# Varying a nanobody against a Listeria ArpU family regulator

The target was the ArpU family phage packaging/lysis transcriptional regulator from Listeria seeligeri.

Target sequence: MNGFTEVLNGMDELQRLILIRCYIDGKRDMAIALETNYGIAQYKRIKRKSVIELATRVGVVVKKQFDEVS

Starting nanobody, numbered sequentially along the chain: QVQLVETGGGSVQAGDSLTLSCAASERLSRFLSMGWYRQVPGKEREPVAALNISDGYTNYADSVEGRFTISRDNAKNTMYLRMSSLKPEDTAVYYCAAKRILRIAELVTYWGQGTQVTVSS

Predicted complex (target, then binder):
Amino acid sequence: MNGFTEVLNGMDELQRLILIRCYIDGKRDMAIALETNYGIAQYKRIKRKSVIELATRVGVVVKKQFDEVS
Amino acid sequence: QVQLVETGGGSVQAGDSLTLSCAASERLSRFLSMGWYRQVPGKEREPVAALNISDGYTNYADSVEGRFTISRDNAKNTMYLRMSSLKPEDTAVYYCAAKRILRIAELVTYWGQGTQVTVSS
């Protein structure tokens, strides 16, 4: 599935880093917060925004592909 | 290659103030974050203060919060650490660090050479 990769490549670089570190590399939240110089609470807010943004962009890609087939 | 040059270290008395500077060879907007670390001989390097460039978020070690302030001057490509109410326990080599995201998700840290801060009783 290349659509996931295309969505990630279009996202903000910090959001992309967090999503890759967390969900592809399997790093723990505290480790990512430390390496990005955020406190854990702020990091979790950014992560939540990144997940929501990913979900939104994935929904747009799926709708476009459906509309193109129709 | 990114270069970071620390200046402003020195010897002071307890209660004094001191400001460290970190001049970068690139515009600060090219970094994710910049920060200060310190190291006492025989111990690991520890974080002191950090600043995330895009959103202005700052983070301080508990031991320095309220006494140290990190700031920047984008026109001069320089980050600062203002250290107030200095204590002998603040004696260390202070290192500037900058972090940058390369390519997709490579996080790289650049280090300065360090500057000595010595606080006498």

All structures and effects on binding were computed rather than measured.

## Design 1: L32->F/I104->G

In the binder, L32 of CDR1 lay against target L14 and T36, while I104 of CDR3 touched target R16 and I20 and hydrogen-bonded to R16 through its backbone. The pair ranked better and became the working design.

F32 additionally reached target Y38, which also gained a hydrogen bond from binder N52. G104 made no lasting contact, so the aromatic ring's wider reach may have outweighed that loss.

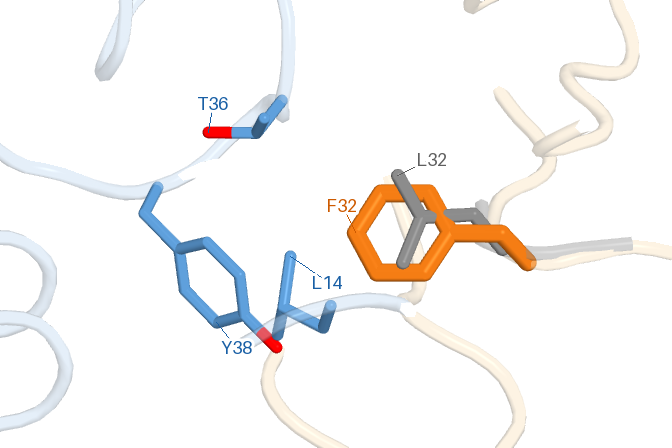
L32->F beside target L14, T36 and Y38, with the old side chain gray, the new one orange and target residues blue. Each close-up shows one of several predicted models, with close polar atoms joined by dashes; the description keeps to bonds found in a majority of the models.

## Design 2: N52->H/R100->E

N52 in CDR2 hydrogen-bonded to target Y38 and the T36 backbone; binder R100 had no steady partner. This design underperformed in silico.

H52 kept the backbone bond and touched target N37, but target Y38 lost its hydrogen bonds to binder positions 52 and 55. Either that loss or the charge reversal could have been responsible.

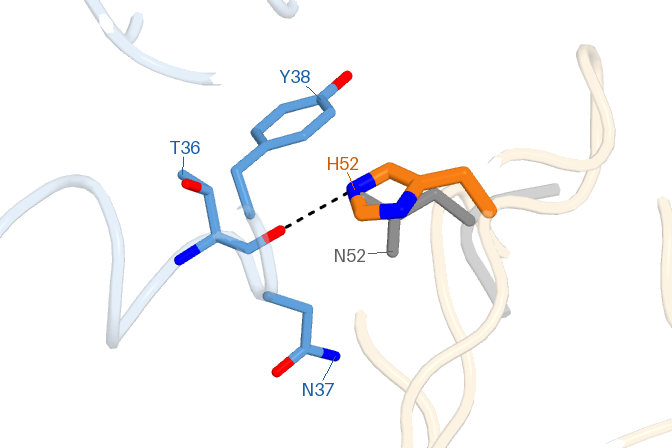
N52->H with target T36, N37 and Y38.

## Design 3: N52->D/Y57->G/I101->T

Besides N52, this changed binder Y57, which contacted target Y38, Q42 and the G39 backbone, and binder I101, which covered target E13, L14 and L17. The combination was predicted to be severely damaging.

No reliable binding pose emerged, plausibly because hydrophobic surface was removed at both the target's loop and a helix.

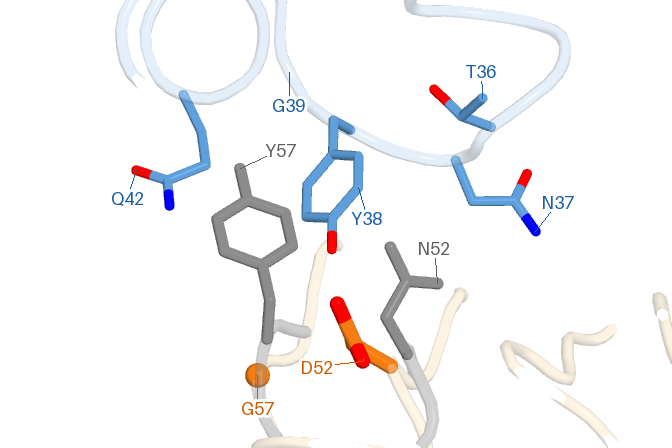
N52->D/Y57->G laid onto the earlier pose, with target T36 to G39 and Q42.

## Design 4: N52->K/K99->R

Binder N52 and K99 hydrogen-bonded to the target backbone at T36 and E35, respectively. Replacing both ranked far worse.

The binder could not be placed with confidence. Backbone bonds demand precise spacing, which the longer side chains may have upset.

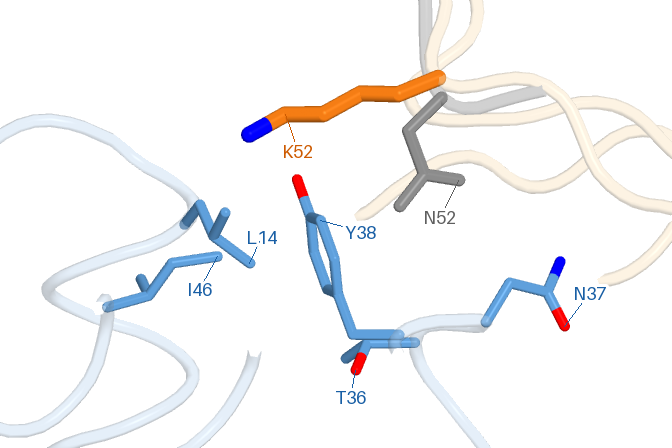
N52->K superimposed on the earlier pose, near target L14, T36, N37, Y38 and I46.

## Design 5: S33->T/I101->V/L107->F

Binder S33 hydrogen-bonded to target N37, I101 covered the target helix around L14, and L107 rested on target E35. The variant underperformed heavily in silico.

T33 only grazed N37, which also lost a hydrogen bond from the binder's framework Y37. V101 retained only target L17. F107 reached L17 too, but apparently could not offset the looser fit elsewhere.

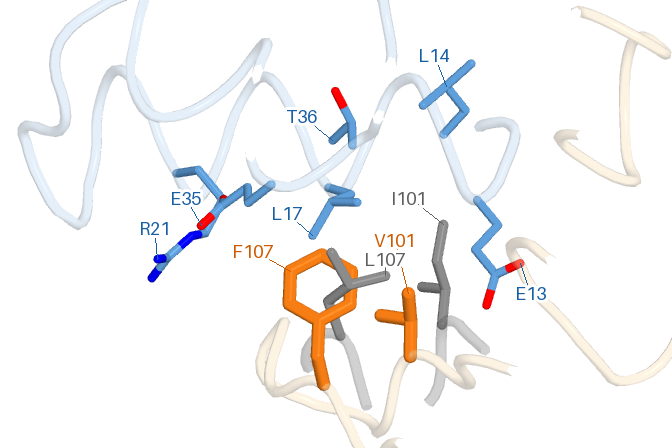
I101->V/L107->F with target E13, L14, L17, R21, E35 and T36.

## Design 6: S33->V/N52->H/I53->M

Binder S33 bonded to target N37, and N52 to target T36 and Y38, while I53 had no steady contact. These changes were predicted to be advantageous and joined the working design.

V33 and H52 both lay against target N37, which gained hydrogen bonds from binder K99 and, at its backbone, binder N59. Enclosing N37 may have outweighed the lost bonds to Y38. M53 made no steady contact, and since H52 also appeared in design 2, the outcome seemed to depend on its companions.

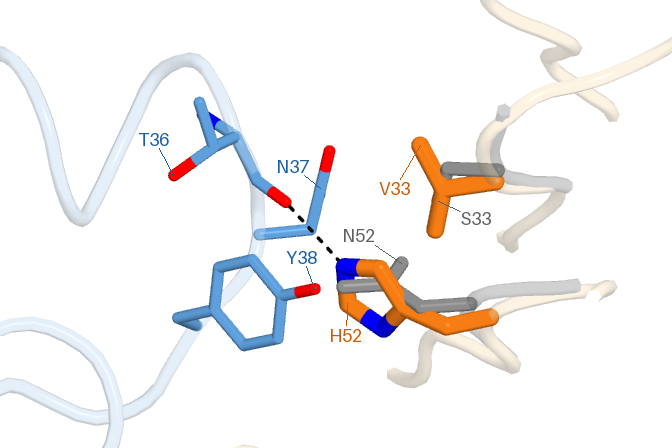
S33->V/N52->H beside target T36, N37 and Y38.

## Design 7: F32->H/V33->E/I101->R

Binder F32 and I101 shared target L14, and V33 touched target N37. The new design ranked far worse.

It yielded no trustworthy pose. Polar and charged groups probably suited the target's leucines poorly, since burying them means stripping away water.

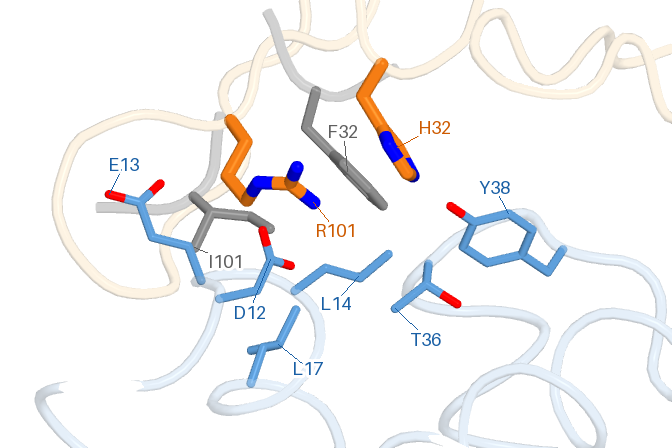
F32->H/I101->R with target D12, E13, L14, L17, T36 and Y38.

## Design 8: F32->L/V33->L

Binder F32 spanned target L14, T36 and Y38, and V33 met target N37. In silico, the leucine pair underperformed.

L33 touched both T36 and N37, but L32 held only L14. This suggested that the ring was useful as a bridge from helix to loop.

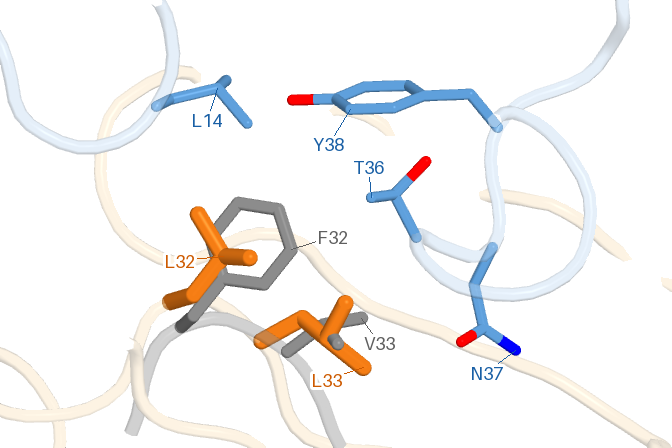
F32->L/V33->L against target L14, T36, N37 and Y38.

## Design 9: V33->T/L107->H

Binder V33 and L107 offered nonpolar surfaces to target N37 and E35, respectively. Changing them was predicted to be highly damaging.

The pose was uncertain. Threonine is about the size of valine, so added polarity at either site, or histidine's shape, seemed a likelier cause than crowding at 33.

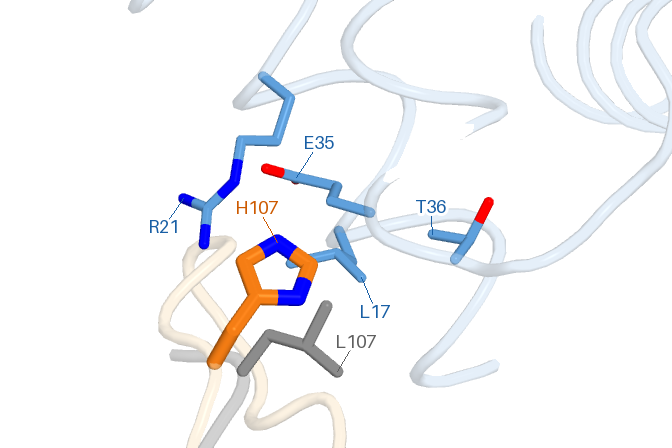
L107->H laid onto the earlier pose, near target L17, R21, E35 and T36.

## Design 10: Y57->D/K99->M/I101->Y

Binder Y57 leaned on target Y38 and Q42, K99 bonded to target E35 and N37, and I101 covered target E13, L14 and L17. The result ranked far worse.

No dependable complex was modelled. Methionine cannot donate lysine's hydrogen bonds, though losing a ring at 57 or adding one at 101 may also have mattered.

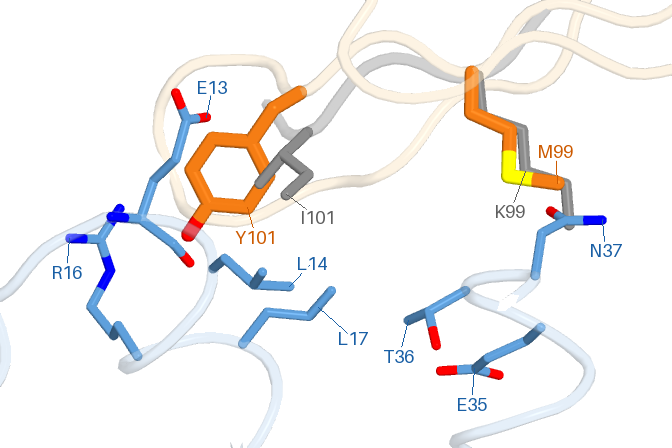
K99->M/I101->Y on the earlier pose, with target residues including E13, L14, L17, E35 and N37.

## Design 11: Y57->F/K99->R

Binder Y57 hydrogen-bonded to the target's G39 backbone, and K99 to target N37 and the E35 backbone. These conservative changes ranked worse.

R99 preserved both bonds, and binder D55 regained target Y38. F57 still touched Y38 and Q42 but lost the G39 bond, making the missing hydroxyl a likely cause.

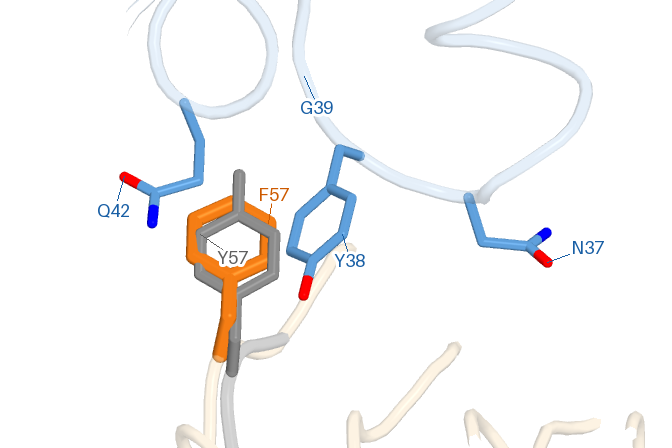
Y57->F with target N37, Y38, G39 and Q42.

## Design 12: V33->L/Y57->F/L107->D

Binder V33 and Y57 held the target loop from N37 to G39, while L107 lay on target E35. Together, the changes were predicted to be very damaging.

The binder found no convincing position. Aspartate may have been repelled by E35, compounding the loss of the tyrosine hydroxyl.

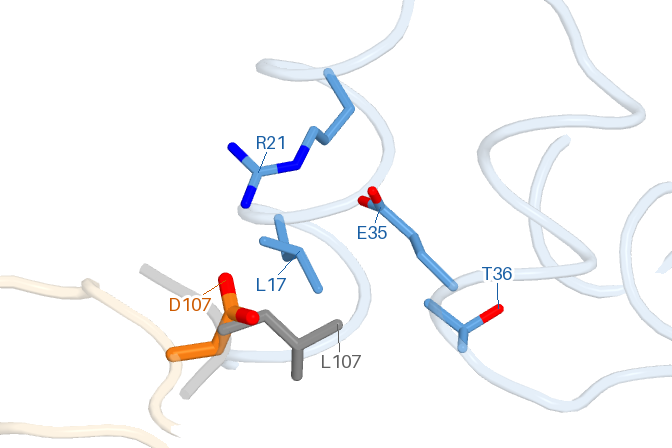
L107->D overlaid on the earlier pose, beside target L17, R21, E35 and T36.

## Design 13: V33->Y/H52->M/Y57->N

Binder V33 touched target N37, while H52 and Y57 both contacted target Y38 and bonded to nearby backbone. This design underperformed by a wide margin in silico.

Its contacts could not be trusted. Tyrosine might have crowded N37, and methionine lacked histidine's hydrogen-bonding nitrogens.

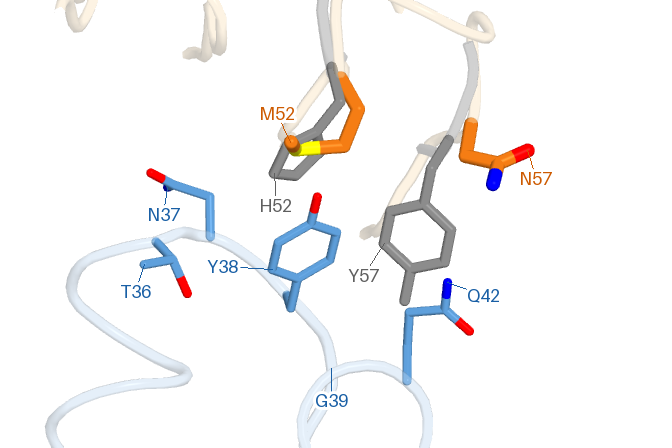
H52->M/Y57->N on the earlier pose, with target T36 to G39 and Q42.

## Design 14: H52->Y/Y57->S/A105->D

Binder H52 and Y57 met the target loop, and A105 sat against target L17 and I20. Their replacements ranked far worse.

No clear pose resulted. A charge facing that hydrophobic patch was one plausible cost, and a reshaped surface around target Y38 another.

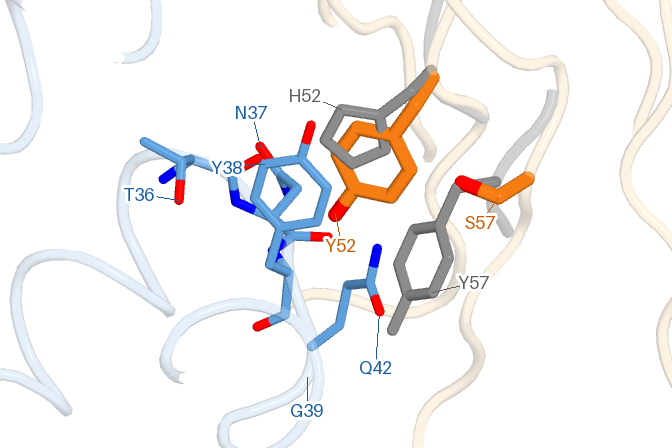
H52->Y/Y57->S laid onto the earlier pose, near target T36 to G39 and Q42.

## Design 15: V33->L/H52->Q

Both binder residues touched target N37, and H52 also contacted target Y38 and the T36 backbone. The pair was predicted to be strongly damaging.

The binding geometry was unresolved. L33 had allowed a pose in design 8, which cast suspicion on Q52, although position 32 also differed.

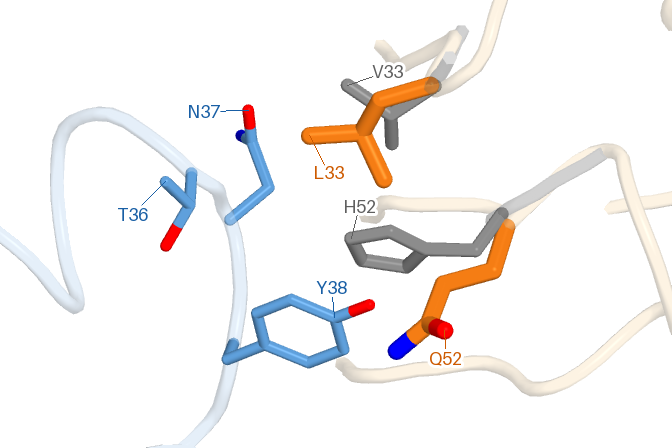
V33->L/H52->Q on the earlier pose, with target T36, N37 and Y38.

## Design 16: I101->M/L107->M

Binder I101 contacted target E13, L14 and L17, and L107 contacted target E35. The methionines were predicted to be tolerated, ranking about level with the working design, and were not carried forward.

M101 kept the same partners, while M107 added target T36. Flexible nonpolar chains of similar size apparently served equally well.

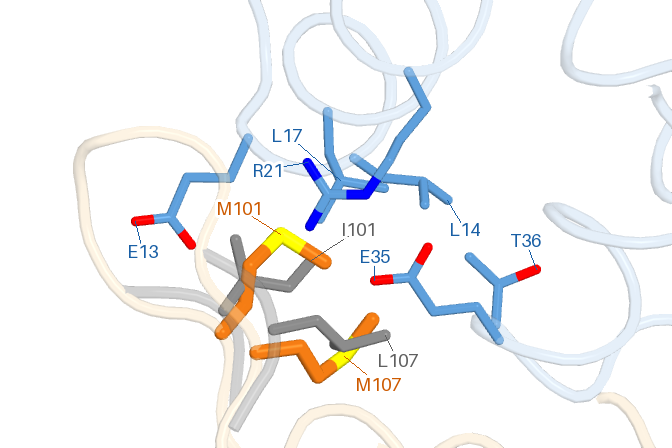
I101->M/L107->M beside target E13, L14, L17, R21, E35 and T36.

## Design 17: F32->P/V33->E

Binder F32 bridged target L14, T36 and Y38, next to V33 on target N37. The variant greatly underperformed in silico.

P32 touched only target E13. E33 hydrogen-bonded to N37, but binder K99 stopped doing so, an exchange that probably did little to repay the lost aromatic contacts.

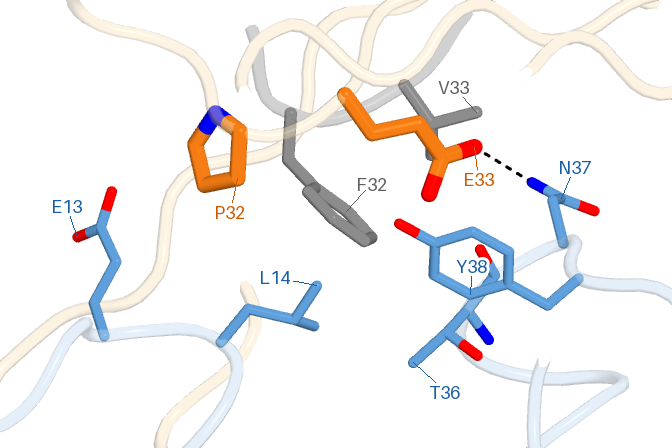
F32->P/V33->E with target E13, L14, T36, N37 and Y38.

## Design 18: H52->W/N59->Y/L107->Q

Binder H52 and N59 bonded to the target backbone at T36 and N37, and L107 touched target E35. This combination ranked far worse.

No credible pose was found. The larger rings may have crowded the loop, while glutamine made position 107 more polar.

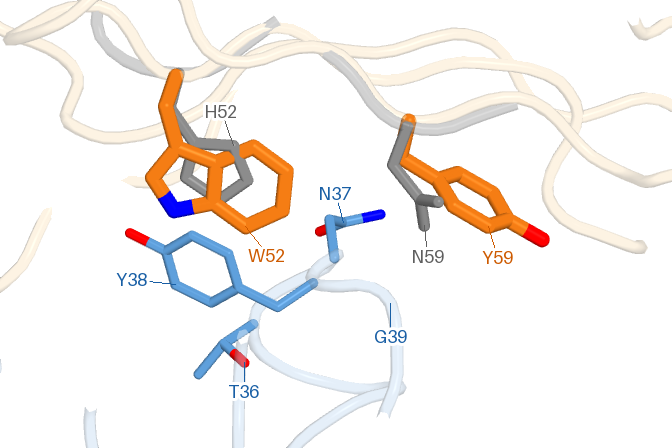
H52->W/N59->Y overlaid on the earlier pose, with target T36 to G39.

## The final design: L32->F/S33->V/N52->H/I53->M/I104->G

Design 6 was the best overall. It ranked far better than the start and had a confidently predicted interface.

Final sequence: QVQLVETGGGSVQAGDSLTLSCAASERLSRFFVMGWYRQVPGKEREPVAALHMSDGYTNYADSVEGRFTISRDNAKNTMYLRMSSLKPEDTAVYYCAAKRILRGAELVTYWGQGTQVTVSS

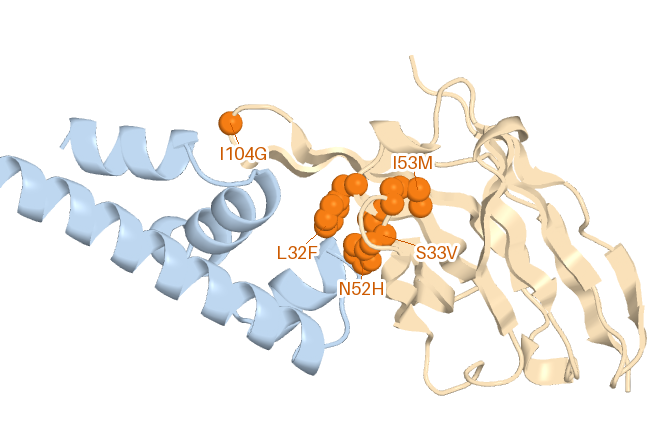
The final complex, with the target pale blue, the binder pale orange and side chains that differ from the start as orange spheres.

## What the predictions favored

The predictions favored a binder that surrounded target N37 and hydrogen-bonded to the backbone between E35 and G39. Binder H52, Y57, N59 and K99 supplied those backbone bonds, while compact V33, A50 and framework Y37 met N37. An aromatic F32 linked this loop to target L14.

On the target's helices, nonpolar side chains were preferred: binder I101 and L107, or methionine at both, and the small A105.

The changes to avoid were polar or charged residues at these nonpolar positions, smaller residues at 32, loss of the ring or hydroxyl at 57, and the replacements tried at 52 other than histidine. Because every design combined changes, each single-position preference remained an inference.